# Editing a minibinder against a Paracoccaceae helix-turn-helix protein

The target, an HTH cro/C1-type domain-containing protein from Paracoccaceae: MAKLNKYLEAAKLGQAVFSESIGVTQATVSRLARGKMVPSLELALAIEVVTNGAVPVSSWVTPQPANPSSDIIQEAS

The starting binder, 77 residues long: SPLTEAEAIRQIRFMTRMVLRGRAGRRLSAADIATFRRFRREFRAAVRSGEIDPSKDMLYLIHGNVIEQVDRVLAAQ

Predicted starting complex, target first:
Amino acid sequence: MAKLNKYLEAAKLGQAVFSESIGVTQATVSRLARGKMVPSLELALAIEVVTNGAVPVSSWVTPQPANPSSDIIQEAS
Amino acid sequence: SPLTEAEAIRQIRFMTRMVLRGRAGRRLSAADIATFRRFRREFRAAVRSGEIDPSKDMLYLIHGNVIEQVDRVLAAQ
């Protein structure tokens, strides 16, 4: 369960009202809350704004790569 | 005019877009700032009159949160 789920439960704020607040469908909020998808950066920022930081962008951290020696990480552009 | 749930959601979405633009370093338009100031004035009046209570309704808590975020963005420009 994503941190968003805990926030919505504690806030007693329905997924339908929350979804309208951030401009997505209720189905999208359900998937986000259940950890079945990761939001885009723009959506993650909107969620952080409307939750006043209770659900920060960092709460959607992706898994780290596990392949250390056979791949050379390219320089950031 | 009453700050209905539907109107609050519309205002939250408008102001969240303002916050994201400001965080991206973009200048907010004079028209958007004037609209925001009207929303803030209406919200504050509704709280003072008791029409809404952000401490008891998370939708209006979100509304107040996003107002604060726009204030911060404008103060930084």

The site combines hydrophobic target residues (Ala11, Leu13, Val17, Leu45, Ala46, Val49, Val50) with polar ones (Glu20, Ser21, Glu48, Asn52). The binder meets it with helices 1 and 3.

All structures and binding changes here are computed, not measured. Each candidate edits the parent, the best design so far, and is compared with it.

## Thr16Phe + Leu20Arg

Would Thr16Phe + Leu20Arg weaken or strengthen binding? Prediction: much weaker, most likely.

In the parent, helix 1 residues Thr16 and Leu20 rest on the target's Ala46 and Leu45. The candidate has no reliable pose. Extra bulk and charge may both suit this hydrophobic patch poorly.

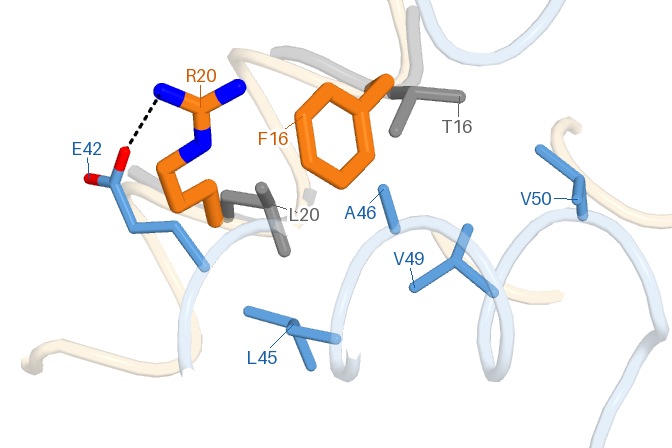
Thr16Phe + Leu20Arg near target Leu45, Ala46 and Val49, with old side chains gray, new ones orange and target residues blue. Only one of the repeated predictions is pictured each time, with dashes for its possible hydrogen bonds; only those that persist from model to model count as bonds in the text.

## Asn65Gly

Does Asn65Gly make a better binder? Prediction: yes, far better.

Asn65, in helix 3, lies against the target's Asn52, which glycine only grazes. Binder Leu20 gains packing on target Val49, and binder Gln69 hydrogen-bonds to that valine's backbone. Meanwhile, the binder loses Ile12's packing on Ser21, Arg13's on Gly23, and Arg23's salt bridge to Glu48.

Removing the side chain may let the binder settle more snugly around Val49. This candidate becomes the parent.

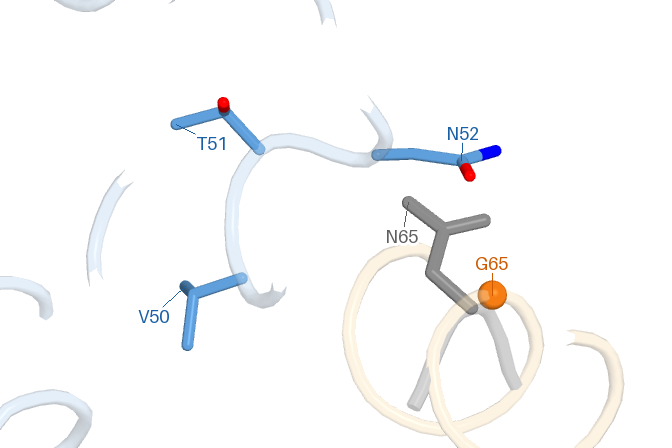
Asn65Gly beside target Val50, Thr51 and Asn52.

## Phe43Tyr

Does Phe43Tyr make the binder stickier? Prediction: no, about equally sticky.

Neither residue at this helix 2 position keeps steady contact with the target, so the added hydroxyl presumably has little to offer. The parent keeps Phe43.

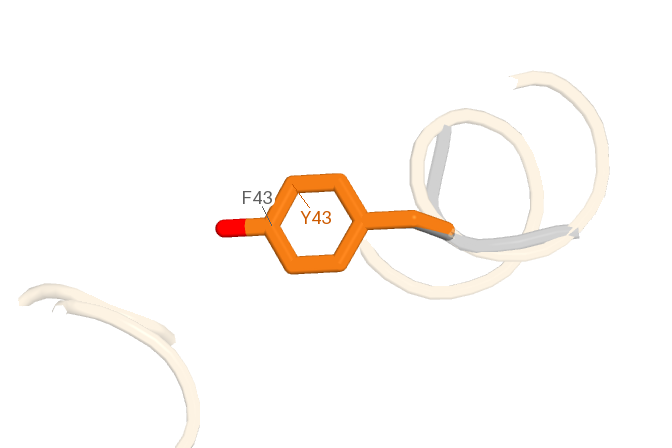
Phe43Tyr, with no target residue close enough to draw.

## Gln69Met

Does binding rise after Gln69Met? Prediction: no, it falls sharply.

Gln69, in helix 3, packs on target Val49 and hydrogen-bonds to its backbone and to Asn52. Methionine has similar reach but no amide, which may explain why no dependable pose emerges.

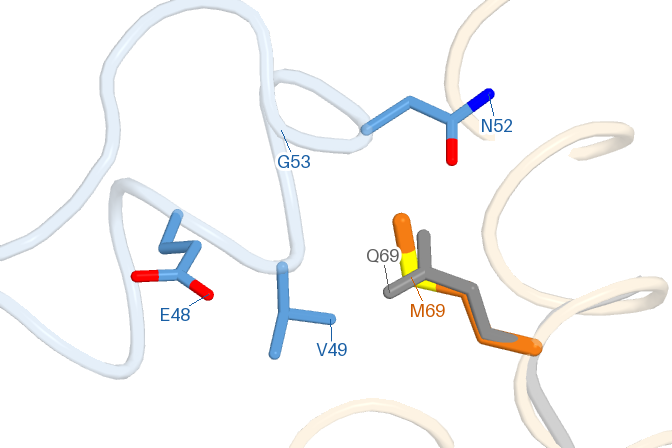
Gln69Met laid onto the parent's pose, near target Val49 and Asn52.

## Leu20Ser

Is Leu20Ser a gain-of-binding edit? Prediction: no, it loses a great deal of binding.

Leu20 covers the target's Leu45 and Val49. Small, polar serine probably cannot replace that hydrophobic packing, and the candidate's placement is uncertain.

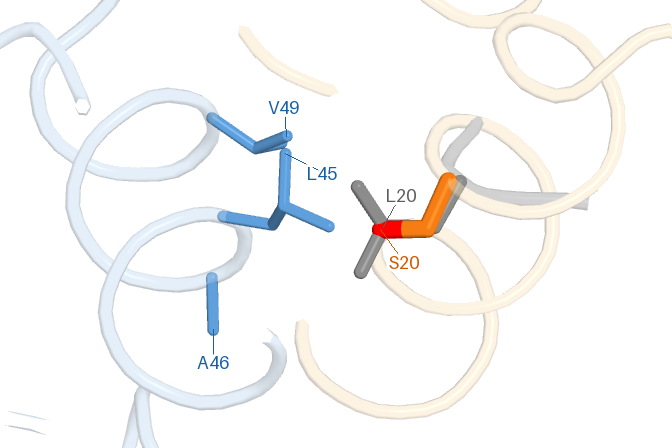
Leu20Ser opposite target Leu45, Ala46 and Val49.

## Ile9His + Arg13Thr

Would Ile9His + Arg13Thr bind more weakly or more strongly? Prediction: far more weakly, most likely.

On helix 1, Ile9 leans on target Glu20 and Arg13 on Ser21. No convincing pose survives. Histidine is more polar and threonine much shorter, so either could disrupt the packing.

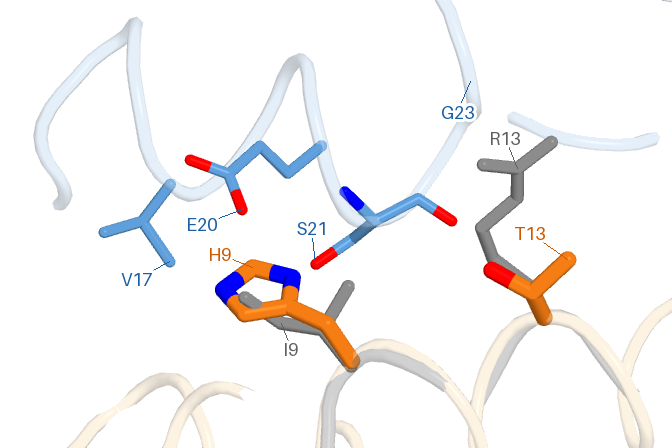
Ile9His + Arg13Thr laid onto the parent's pose, near target Glu20 and Ser21.

## Leu20Ser + Val66Phe

Is Leu20Ser + Val66Phe a better binder than the parent? Prediction: no, a much poorer one.

Both original residues touch target Val49, Val66 from helix 3. The candidate docks unreliably, as Leu20Ser does alone, so phenylalanine offers no rescue and its own effect remains unknown.

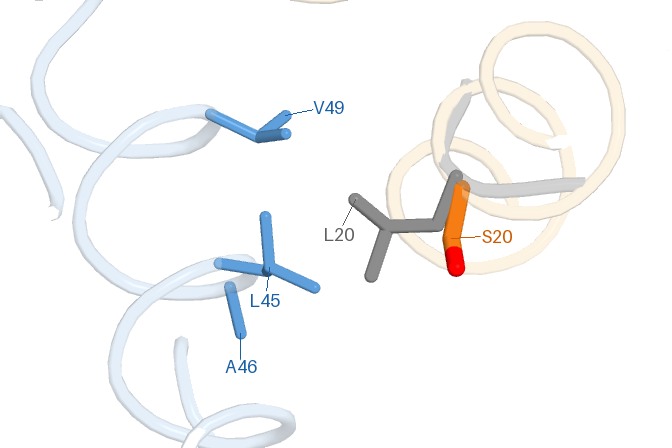
Leu20Ser from this pair, laid onto the parent's pose near target Leu45 and Val49.

## Gln69Ser

Is the binder stickier with Gln69Ser? Prediction: no, far less sticky.

Serine can hydrogen-bond, but is probably too short to reach the target's Val49 backbone and Asn52 as glutamine does. The model finds no trustworthy arrangement.

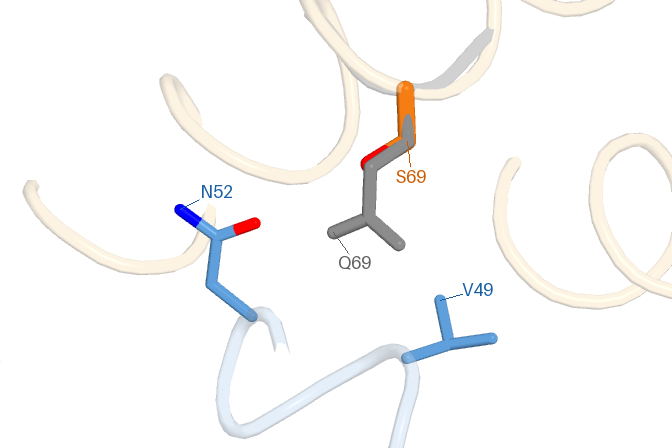
Gln69Ser laid onto the parent's pose, facing target Val49 and Asn52.

## Ile9Asn + Ile12Leu

Does Ile9Asn + Ile12Leu raise binding? Prediction: no, it falls steeply.

Ile9 packs on target Glu20, while its helix 1 neighbor Ile12 only brushes Ser21 and Val50. The pose becomes uncertain. Losing hydrophobic surface at position 9 is plausible as a cause, but the edits cannot be separated.

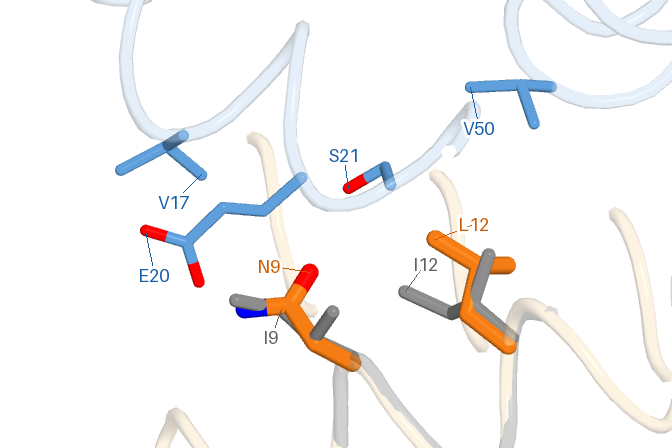
Ile9Asn + Ile12Leu laid onto the parent's pose, near target Glu20, Ser21 and Val50.

## Thr16Val

Does Thr16Val count as a gain of binding? Prediction: no, it is a large loss.

Valine swaps threonine's hydroxyl for a methyl and still packs on target Ala46 and Val49, but binder Leu20 loses its contact with Val49. A subtle shift in fit may be involved, though the contacts hardly explain so large a drop.

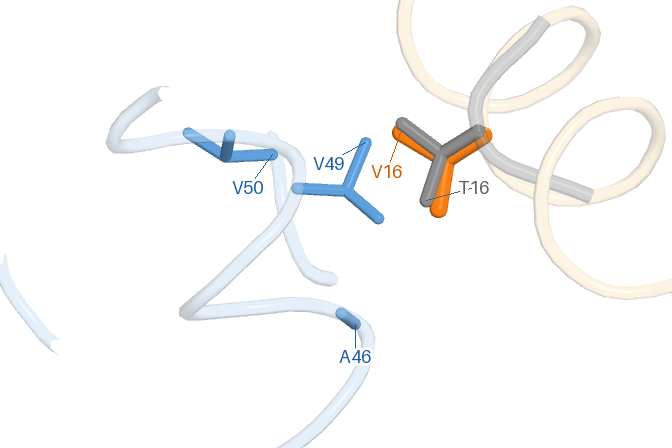
Thr16Val against target Ala46, Val49 and Val50.

## Ile12Tyr + Arg13Ile

Would Ile12Tyr + Arg13Ile loosen or tighten binding? Prediction: loosen it greatly, most likely.

The parent's Ile12 skims target Ser21 and Val50, and Arg13 packs on Ser21. The candidate has no clear docking position. Tyrosine may crowd the interface, or isoleucine may lack arginine's reach.

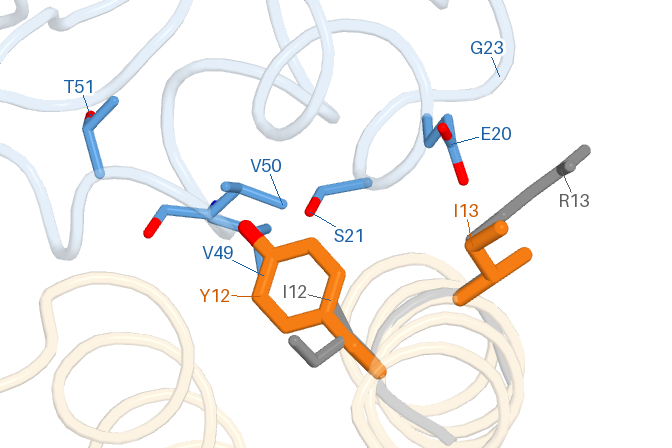
Ile12Tyr + Arg13Ile laid onto the parent's pose, near target Glu20, Ser21 and Val50.

## Ile9Val + Gln69Glu

Does Ile9Val + Gln69Glu improve on the parent? Prediction: no, it is a far poorer binder.

Valine offers target Glu20 less packing surface. Glutamate keeps glutamine's shape but cannot normally donate a hydrogen bond to the target's Val49 backbone. Either could account for the unreliable pose.

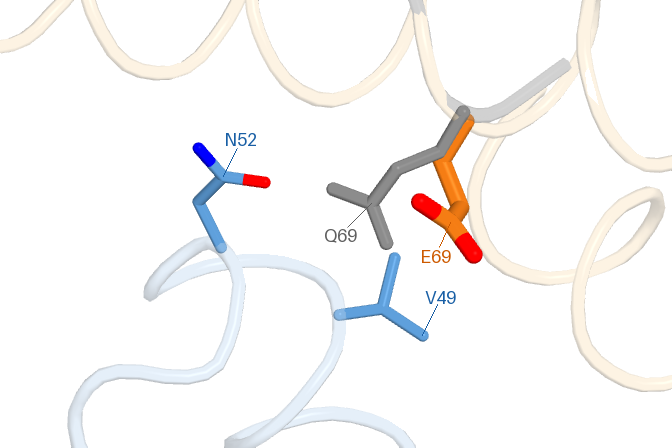
Gln69Glu from this pair, near target Val49 and Asn52.

## Thr16Asn + Met58Leu

Does Thr16Asn + Met58Leu add stickiness? Prediction: no, it is much less sticky.

Thr16 sits on target Ala46 and Val49, and Met58, in helix 3, on Ala11 and Leu13. No firm pose remains. An amide may fit the first patch badly, or a branched leucine the second.

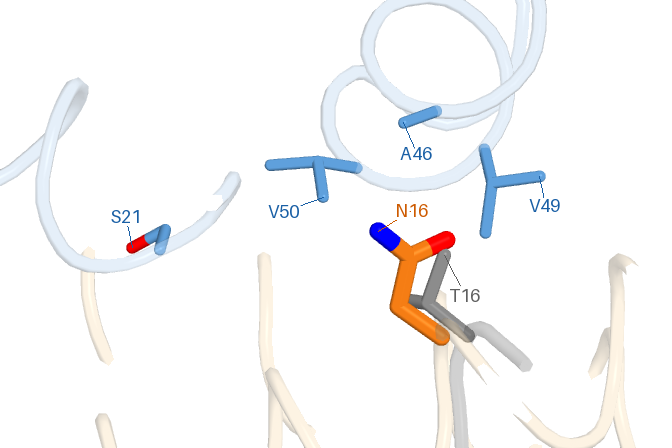
Thr16Asn from this pair, near target Ala46, Val49 and Val50.

## Gln69Thr

Does binding go up with Gln69Thr? Prediction: no, it drops a long way.

The pose is again uncertain. Like serine, threonine is polar but probably too short to reproduce glutamine's bonds to target Val49 and Asn52.

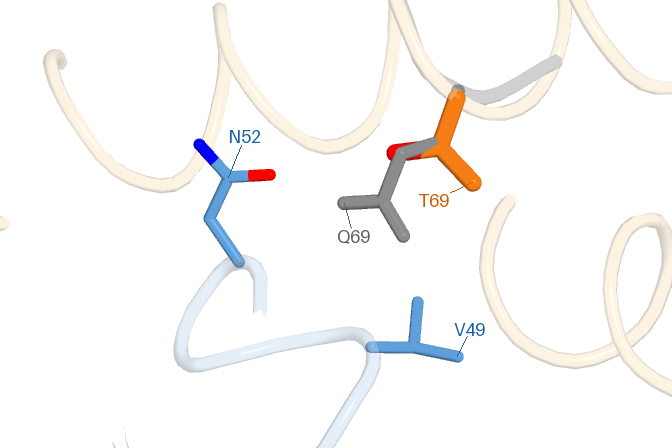
Gln69Thr beside target Val49 and Asn52.

## Arg13Asn + Gln69Asn

Should Arg13Asn + Gln69Asn be called a gain of binding? Prediction: no, it loses heavily.

The binder docks differently. Position 13 leaves target Ser21 and hydrogen-bonds to Ser58, while position 69 trades its bonds to Val49 and Asn52 for glancing contact with Leu41 and Glu42. The shorter side chains may be unable to hold the original pose.

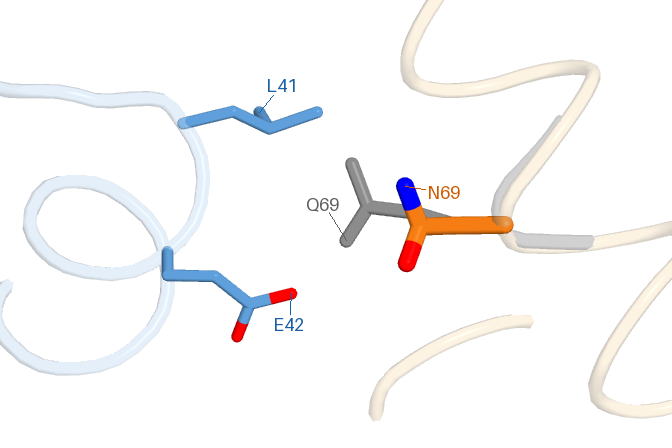
Gln69Asn from this pair, near target Leu41 and Glu42, with the parent laid onto the new pose.

## Leu20Tyr

Would Leu20Tyr bind weaker or stronger than the parent? Prediction: much weaker, most likely.

Tyrosine keeps contact with target Leu45 and both packs on and hydrogen-bonds to Glu42, while binder Arg23 regains its salt bridge to Glu48. However, position 20 no longer packs on Val49, and the polar gains apparently do not compensate.

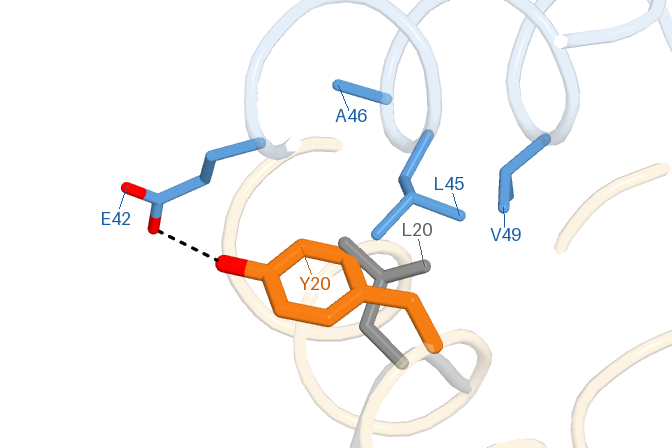
Leu20Tyr near target Glu42, Leu45 and Val49.

## Met58Ala + Tyr60Pro

Is Met58Ala + Tyr60Pro the better binder? Prediction: yes, it is better.

Alanine still packs on target Ala11 and Leu13, as methionine does. Position 60, also in helix 3, has no steady target contact before or after. A smaller side chain might seat more easily, or proline might stiffen the backbone, but the contacts do not identify the cause. Both edits are kept.

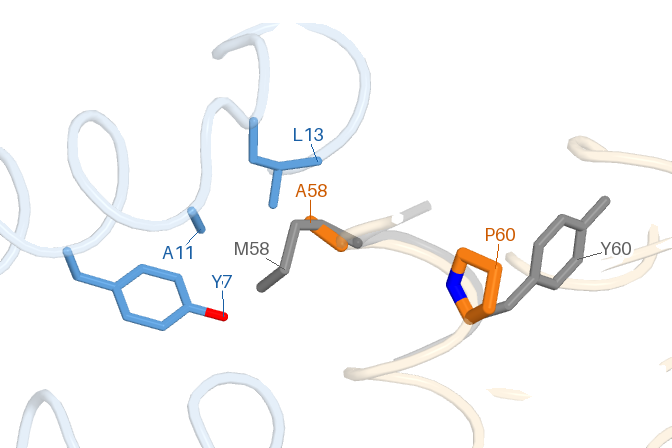
Met58Ala + Tyr60Pro near target Tyr7, Ala11 and Leu13.

## The final design

The best design carries Met58Ala + Tyr60Pro + Asn65Gly: SPLTEAEAIRQIRFMTRMVLRGRAGRRLSAADIATFRRFRREFRAAVRSGEIDPSKDALPLIHGGVIEQVDRVLAAQ

Its interface is modelled with confidence, and it is predicted to bind far better than the starting design.

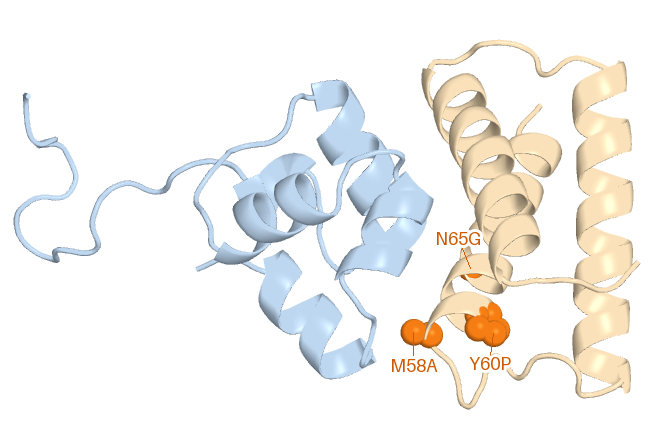
The final complex, with the target pale blue, the binder pale orange and side chains that differ from the start as orange spheres.

## What this target wants

The predictions favor close packing around target Val49, which binder Thr16, Val19, Leu20, Val66 and Gln69 all touch. They favor small, hydroxyl-bearing threonine at 16, aliphatic leucine at 20, and glutamine's long, neutral amide at 69. Glycine is preferred to asparagine at 65, and alanine at 58 is favored together with proline at 60.

Binder Ile9 and Arg13 pack on target Glu20 and Ser21 and look worth keeping, although they are only edited in pairs. Hydrophobic Leu59 and Ile62 cover target Val17 and Val50 and, like Val19, go untested.

The predictions argue against shortening Gln69 or removing its amide, placing serine or tyrosine at 20, and even swapping Thr16 for valine. Above all, they discourage trading the fit around Val49 for polar contacts at the edge of the site.